Interviewer: The target is primosome assembly protein PriA from Enterobacteriaceae: MPVAHVALPVPLPRTFDYLLPEGMTVKAGCRVRVPFGKQQERIGVVVSVSDVSELPLNELKAVVEVLDVEPVFTHSVWRLLLWAADYYHHPIGDVLFHALPIFTAPGAACGERADVVLVCH

The starting nanobody, numbered sequentially along its chain: QVQLQESGGGLVQAGGSLRLSCAASGITISGNDLAWYRQTPGKQRERIAIIYSNGRTNYVDSVKGRFTISRDDAKNTMYLQMNSLIPEDTAVYYCNLYDTGGRRLDEFWGRGTQVTVSS

This is the structural model for those sequences.
């Protein structure tokens, strides 16, 4: 079962692992809705997909919903943001979520439901 | 059931000091990352300080040099020492715990404690 490595809007310098349910696919750079805490959901950005996790797969929560068909950043902006987060040791979620209002690719989906903390411009 | 309980808030005159505490129950803070947030009416909640499980800290510019986050894993408690308080520090202060369990993330919040700085 594939594992999505998701950047979340939290001040932590790592991604977090979620299972992709059978039939669900997602590209790096796309937004997903994931469980967060007991009864909350958050929007995250998929950084990568693999078949492995440092945690046992049966302990992972699953992605709830894929929100984008295509990545929300252009390829060049995406590479820059990943490089910057790594080079400066800055929390990847902070880097990506601060960039979303400025660098969202033309035509990317916008205007999620009111319970989404991510601002879309 | 995880609970975070803030204490130590109150009214203080400008230039004064307060020490906030956040006691955790139902979860051990050792191995987890903790933060203080604050919120003023009509504004979004902002992170002001974080302390990682390895003891490293980070602060927003507006509080650097005045506030000190610390943790006592043996007492299962996080602290925020706030010095040289100014009226702009008036807010509800929230304790936040990230239960990271490696690459798995859960988040918990306290109920908040009011800090009011009078001029």
């Amino acid at each position: 079962m594939p594992v999505a490595h998701v950047a979340l809007p939290v001040p932590l310098p790592r991604t977090f692992d979620y299972l992709l349910p059978e039939g669900m696919t997602v590209k790096a750079g796309c937004r997903v809705r994931v469980p967060f805490g007991k009864q909350q959901e958050r929007i995250g950005v998929v950084v990568s997909v693999s078949d492995v996790s440092e945690l046992p797969l049966n302990e992972l929560k699953a992605v709830v919903e894929v929100l984008d068909v295509e990545p929300v950043f252009t390829h060049s902006v995406w590479r820059l943001l990943l490089w910057a987060a790594d080079y400066y040791h800055h929390p990847i979620g902070d880097v990506l979520f601060h960039a979303l209002p400025i660098f969202t690719a033309p035509g990317a989906a916008c205007g999620e439901r009111a319970d989404v903390v991510l601002v879309c411009h | 059931q995880v609970q975070l309980q803030e204490s130590g808030g109150g009214l203080v005159q400008a230039g004064g000091s307060l020490r906030l505490s956040c006691a955790a129950s139902g979860i051990t803070i050792s191995g987890n990352d903790l933060a203080w947030y604050r919120q003023t009416p009509g504004k979004q909640r902002e992170r002001i300080a974080i302390i990682y499980s390895n003891g490293r800290t980070n602060y927003v510019d507006s509080v650097k040099g005045r506030f000190t986050i610390s943790r006592d894993d043996a007492k299962n408690t996080m602290y925020l020492q706030m010095n040289s308080l100014i009226p702009e520090d008036t807010a509800v202060y929230y304790c936040n715990l990230y239960d990271t369990g490696g690459r798995r993330l859960d988040e918990f919040w306290g109920r908040g404690t009011q800090v009011t700085v009078s001029s």

Designer: Every structure and outcome here is a prediction, with no measured affinity behind it.

Interviewer: In the first trial, does L105T in the binder's CDR3 improve or worsen binding?

Designer: Neither; it looks neutral in the predictions. Threonine is smaller and more polar than leucine, but neither version is placed reliably on the target, so there are no contacts to compare. The starting design remains the baseline.

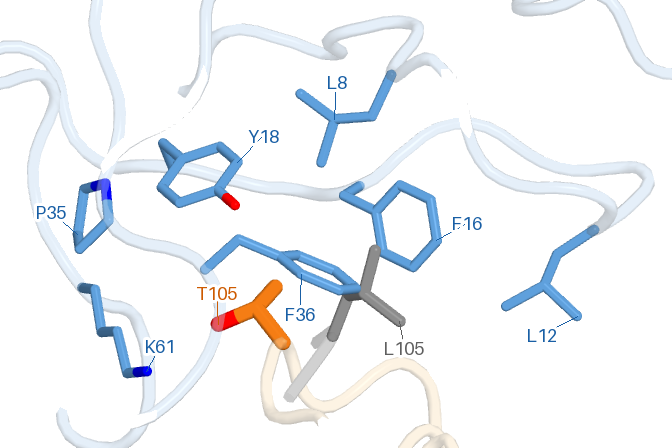
L105T near target L8, F16 and F36, with the old side chain gray, the new one orange and target residues blue. Here and below, any dashes link polar atoms that lie close in one sampled model; the discussion ignores those that don't recur across predictions.

Interviewer: How would you classify binding with G101S and R104G, both in CDR3: increased, decreased or unchanged?

Designer: Increased, by prediction, and this becomes the baseline. The binder now settles into a definite position, yet neither new residue touches the target consistently. Moving a flexible glycine and dropping a charge may reshape the loop, but the contacts don't explain the gain, and neither replacement can take sole credit.

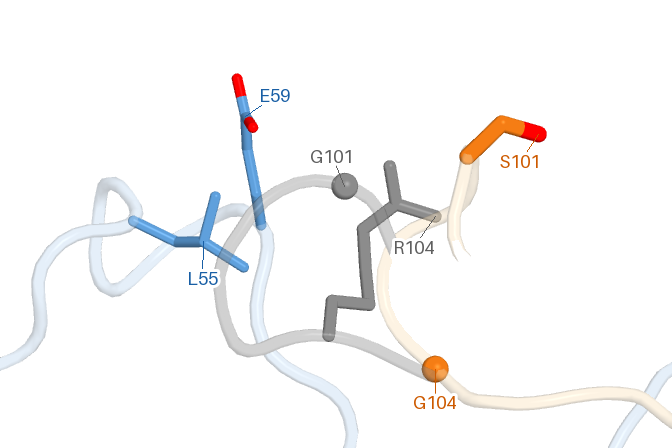
G101S and R104G with target L55 and E59.

Interviewer: If we make R103Y in CDR3, do we lose affinity?

Designer: Yes, predicted affinity falls. The arginine rests against target E59, a suitable neighbour for a positive charge. With neutral tyrosine, the binder's placement becomes uncertain, so we keep the baseline.

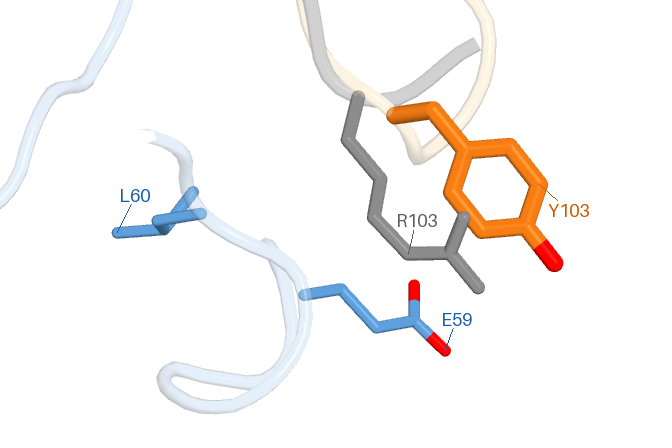
R103Y with target E59 and L60.

Interviewer: Does Y52H in CDR2, with E107R in CDR3, help or hurt?

Designer: It hurts predicted binding badly. Binder Y52 hydrogen-bonds to the backbone of target P11 and lies against L12 and P13, while binder E107 touches target F36. Shortening one and reversing the other's charge leaves no dependable binding position, and either could be responsible.

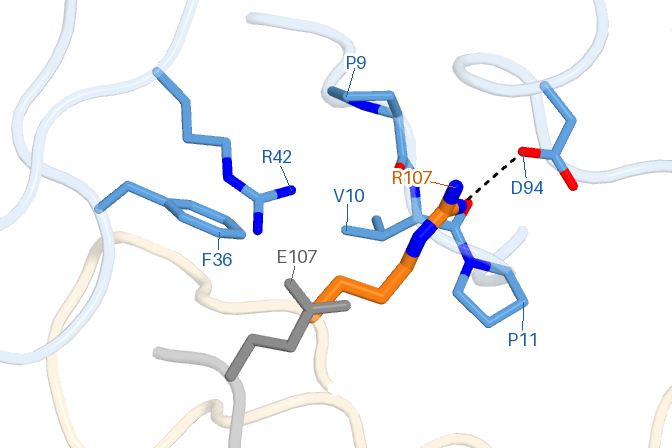
E107R with target V10, F36 and R42.

Interviewer: Is binding increased, decreased or unchanged by Y52L with D106S in CDR3?

Designer: Greatly decreased, in the model. Leucine cannot make the tyrosine's hydrogen bond to target P11, and serine removes a charge where binder D106 meets target G37. The complex becomes uncertain, though this pair can't tell us what either does separately.

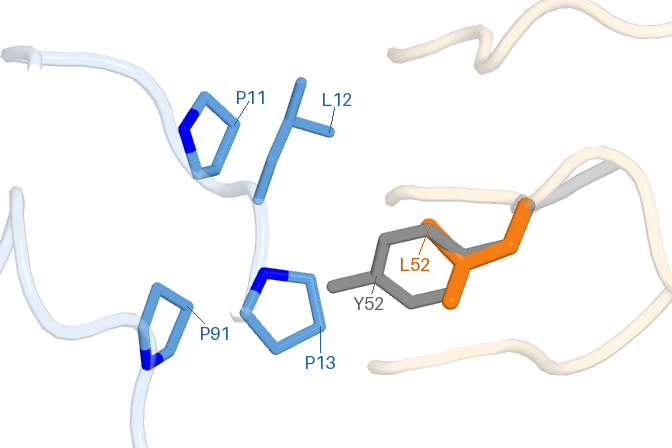
Y52L laid onto the earlier design's pose, with target P11, L12 and P13.

Interviewer: Do we lose affinity with D33L in CDR1 and T100L in CDR3?

Designer: Yes, the predicted loss is large. Binder D33 sits against target L12, and binder T100 only grazes target L12 and R14. Leucines might seem suited to L12, but no reliable arrangement emerges. Removing a negative charge near that arginine is one possible cause.

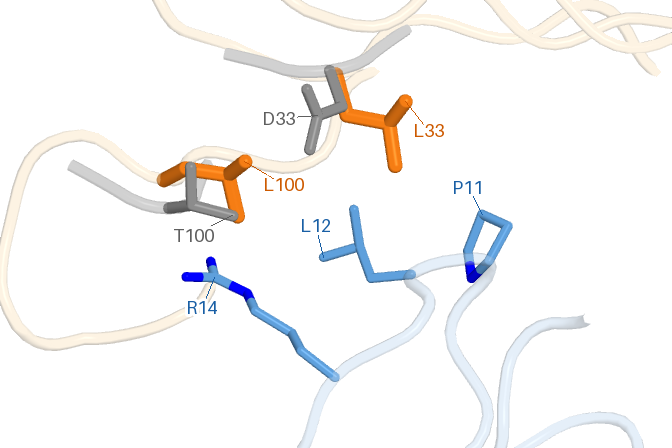
D33L and T100L with target P11, L12 and R14.

Interviewer: Do the CDR3 replacements Y98W and L105Y improve or worsen binding?

Designer: They worsen it sharply, as computed. Binder Y98 covers target V10, P11 and L12. Binder L105 nestles among target L8, V10, F16 and F36, with a hydrogen bond between its backbone and that of G37. The variant has no clear placement, perhaps because larger rings crowd this hydrophobic patch.

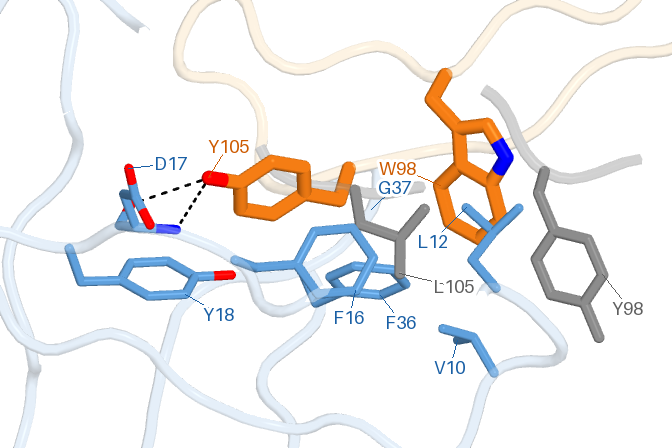
Y98W and L105Y with target V10, L12, F16 and F36.

Interviewer: How do you classify Y52E with S53D, in CDR2?

Designer: Predicted binding is much decreased, and the binder loses its defined position. Its S53 has no lasting contact to give up, but its Y52 lies along target P11, L12 and P13. That nonpolar stretch probably offers little to compensate for burying a negative charge.

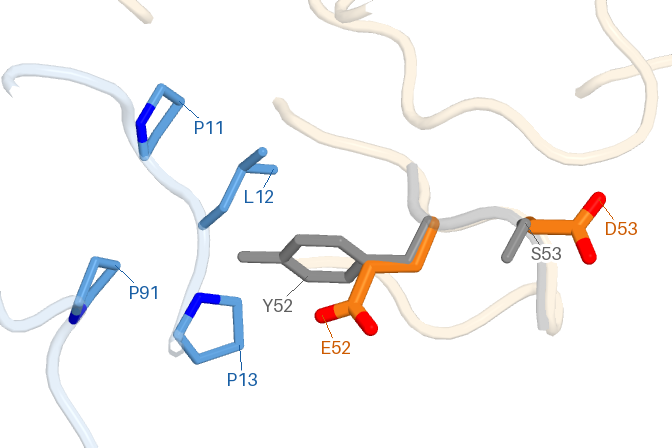
Y52E and S53D laid onto the earlier design's pose, with target P11, L12 and P13.

Interviewer: If we make I50T in CDR2 along with L105M, does affinity drop?

Designer: Yes, steeply, according to the prediction. Threonine offers less nonpolar surface where binder I50 meets target P11, and methionine is more flexible than the leucine beside target F16 and F36. Either might loosen the fit, and no trustworthy complex results. The baseline still carries only G101S and R104G.

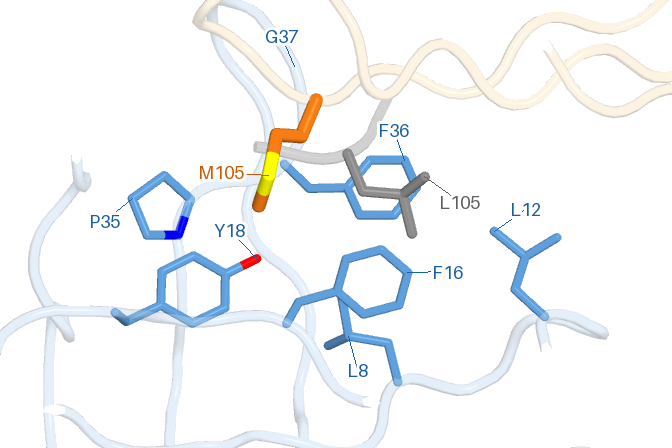
L105M laid onto the earlier design's pose, with target L8, F16 and F36.

Interviewer: Does combining Y52L with R103Y improve or worsen binding?

Designer: It improves predicted binding greatly, and the binder shifts on the target. Where binder R103 touched target E59, Y103 now lies among target F16, D17, Y18, F36 and L55. It hydrogen-bonds to the backbone of D17, and its own backbone bonds to that of G37. Binder L52 gives up the tyrosine's bond to target P11 and rests against P13 and R14.

Binder R47 now hydrogen-bonds to the P11 backbone instead of simply touching that residue. Binder I50 moves from target P11 to P13, binder N54 gains a hydrogen bond to target E54, and binder Y98 leaves target V10.

R103Y alone, and Y52L with D106S, both fare worse than this same baseline. I infer that the smaller residue at 52 permits a shift that lets Y103 reach the aromatic patch. The pair joins the baseline.

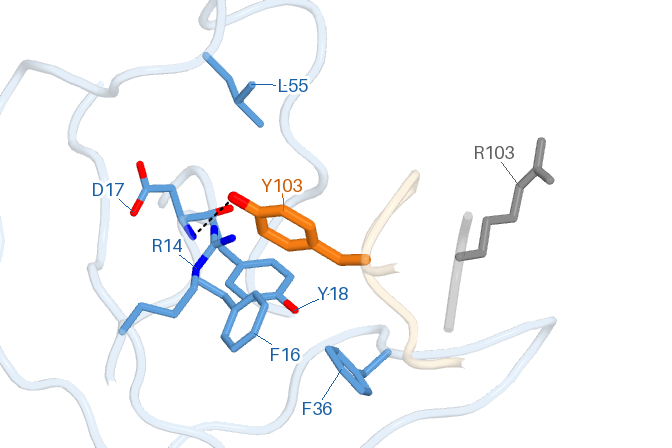
R103Y, with the old binder laid onto the new pose, beside target F16, D17, Y18, F36 and L55.

Interviewer: Is binding increased, decreased or unchanged with L52Q and Y59G in CDR2?

Designer: Decreased, the model suggests. Glutamine keeps the contact with target R14 but loses P13, which may prefer a nonpolar partner. Binder G59 retains the backbone hydrogen bond to target H89, though glycine could loosen the chain and share the blame.

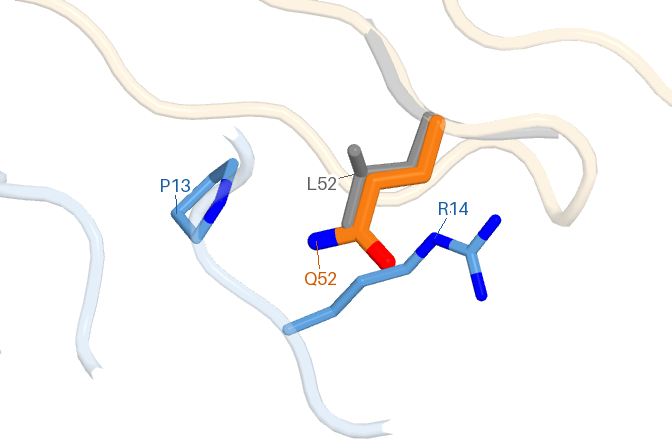
L52Q with target P13 and R14.

Interviewer: Would we lose affinity with L52I and Y103W?

Designer: Yes, we would expect a heavy loss, and the placement turns uncertain. Isoleucine branches closer to the backbone than the leucine touching target P13 and R14. Tryptophan is bulkier than the tyrosine beside target F16 and F36, and lacks its hydroxyl. Either shape could fit poorly.

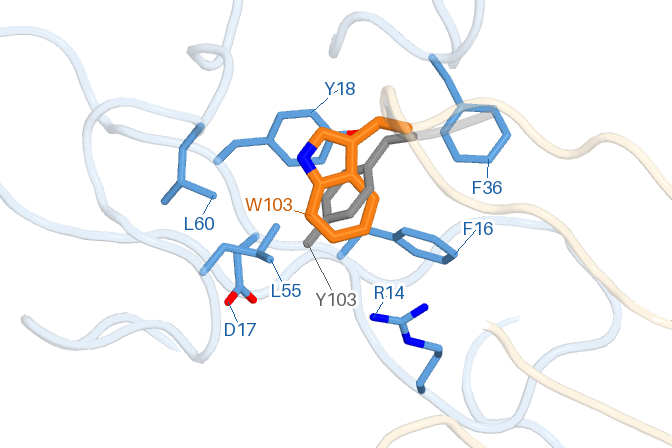
Y103W with target F16, D17, Y18 and F36.

Interviewer: Can you tell me whether T100I improves or worsens binding?

Designer: It improves it, as modelled, and joins the baseline. Threonine touches target F16, whereas isoleucine reaches both F16 and R14. It keeps threonine's branching and adds nonpolar surface, which plausibly suits the ring and the arginine's hydrocarbon stem. Binder S53 also gains a hydrogen bond to R14, while binder L52 lets go of R14 and binder Y98 of target P11.

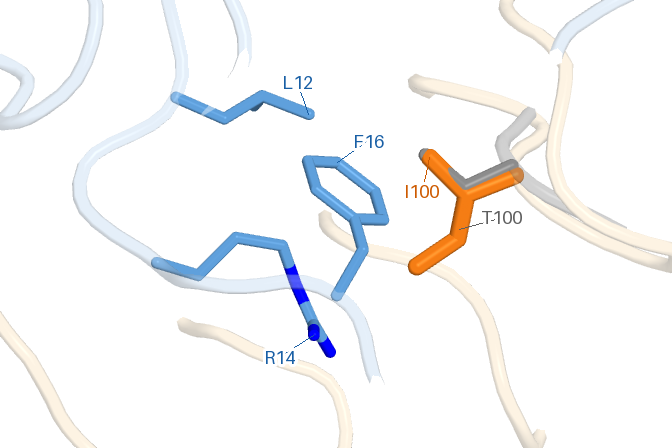
T100I with target L12, R14 and F16.

Interviewer: How would you classify D33Y with L52V?

Designer: Binding is predicted to be far weaker, with no settled position. In this baseline, binder D33 touches target L12 and forms a salt bridge with R14, which tyrosine cannot do. Valine also has less reach than leucine toward target P13, so both may contribute.

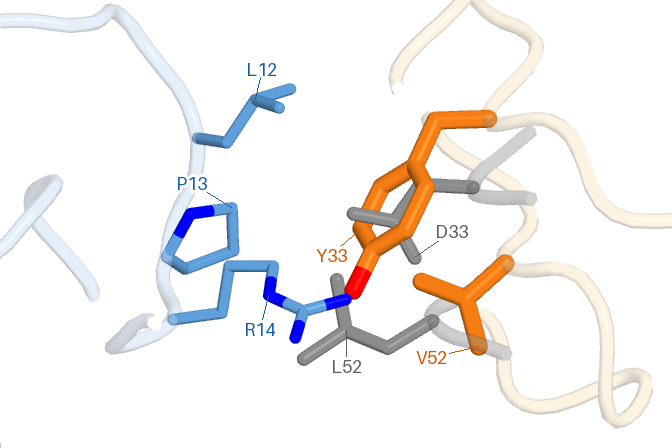
D33Y and L52V with target L12, P13 and R14.

Interviewer: If we make D33F alone, do we lose affinity?

Designer: Yes, computed affinity falls a long way, and the complex is again uncertain. Phenylalanine could in principle touch target L12, but it cannot pair with the charge on R14. This isolates position 33 and, consistent with the leucine and tyrosine variants, suggests that a small acidic residue matters there.

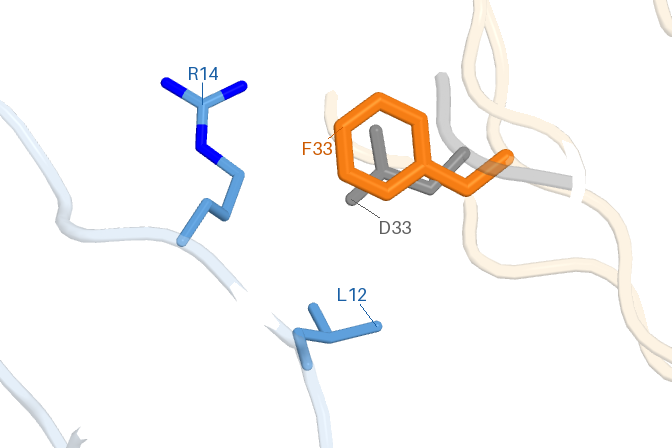
D33F with target L12 and R14.

Interviewer: Does L52D improve or worsen binding?

Designer: It worsens it considerably in the prediction. Aspartate only brushes target P13, where leucine sits snugly. Binder N54 loses its contact and hydrogen bond with target E54, and binder L105 leaves target V10. New contacts from binder R56, N58 and Y98, to target H89, the Y88 backbone and P11 respectively, apparently don't compensate. A short, charged side chain seems a poor match for the proline ring.

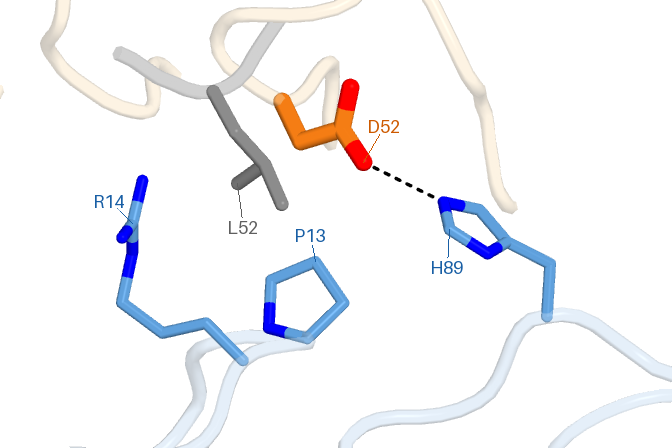
L52D with target P13, R14 and H89.

Interviewer: Is binding increased, decreased or unchanged by Y103F with L105W?

Designer: Strongly decreased, by prediction, with no reliable placement. Phenylalanine keeps the ring at binder position 103 but lacks the hydroxyl that can bond to the backbone of target D17. Tryptophan may be too large where binder L105 meets target V10 and F36. We can't separate the two effects.

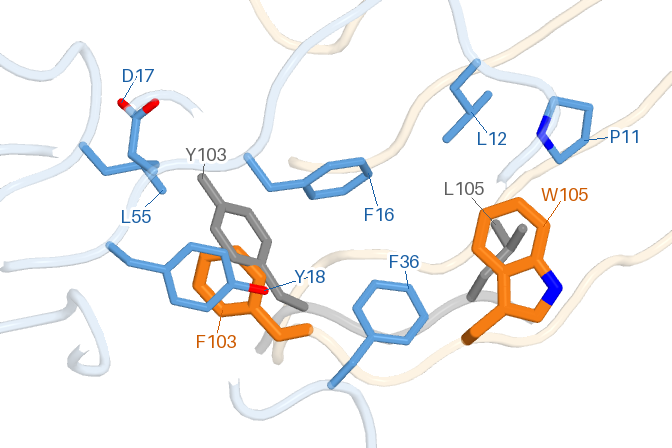
Y103F and L105W with target F16, D17, Y18 and F36.

Interviewer: Which design is best overall?

Designer: The one carrying Y52L, T100I, G101S, R103Y and R104G. Its modelled interface is well defined, and it is predicted to bind far better than the start: QVQLQESGGGLVQAGGSLRLSCAASGITISGNDLAWYRQTPGKQRERIAIILSNGRTNYVDSVKGRFTISRDDAKNTMYLQMNSLIPEDTAVYYCNLYDISGYGLDEFWGRGTQVTVSS

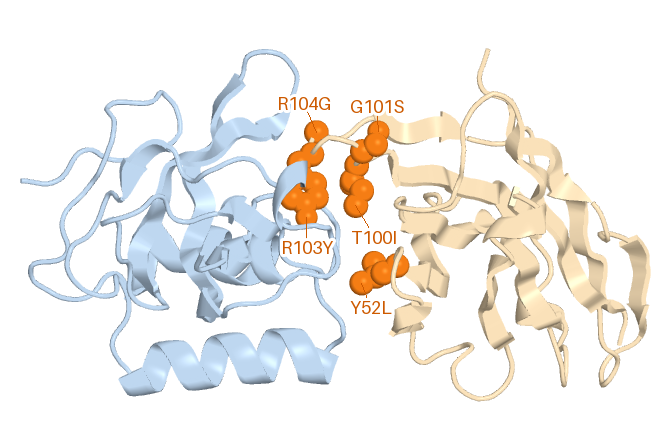
The final complex, with the target pale blue, the binder pale orange and side chains that differ from the start as orange spheres.

Interviewer: What does this target want from a binder?

Designer: The predictions favor a close fit over its nonpolar patch, with polar contacts around it. In CDR3, that means tyrosine at 103 among target F16, Y18, F36 and L55, hydrogen-bonding to the backbones of D17 and G37. Beside it, binder I100 covers target R14 and F16, binder L105 meets target V10 and F36, and binder Y98 meets target L12. In CDR2, aliphatic I50 and L52 cover target P13, with L52 and Y103 apparently working as a pair.

Target R14 is best served by aspartate at binder position 33 and a hydrogen bond from binder S53. Further hydrogen bonds link binder R47 to the target's P11 backbone, binder N54 to target E54, binder N58 and K64 to target H89, and the binder's G102 backbone to target K61.

The predictions argue most clearly against a bulky hydrophobic residue at 33 or an acidic one at 52. Larger rings at 98, 103 and 105 also look risky, though those appear only alongside other replacements.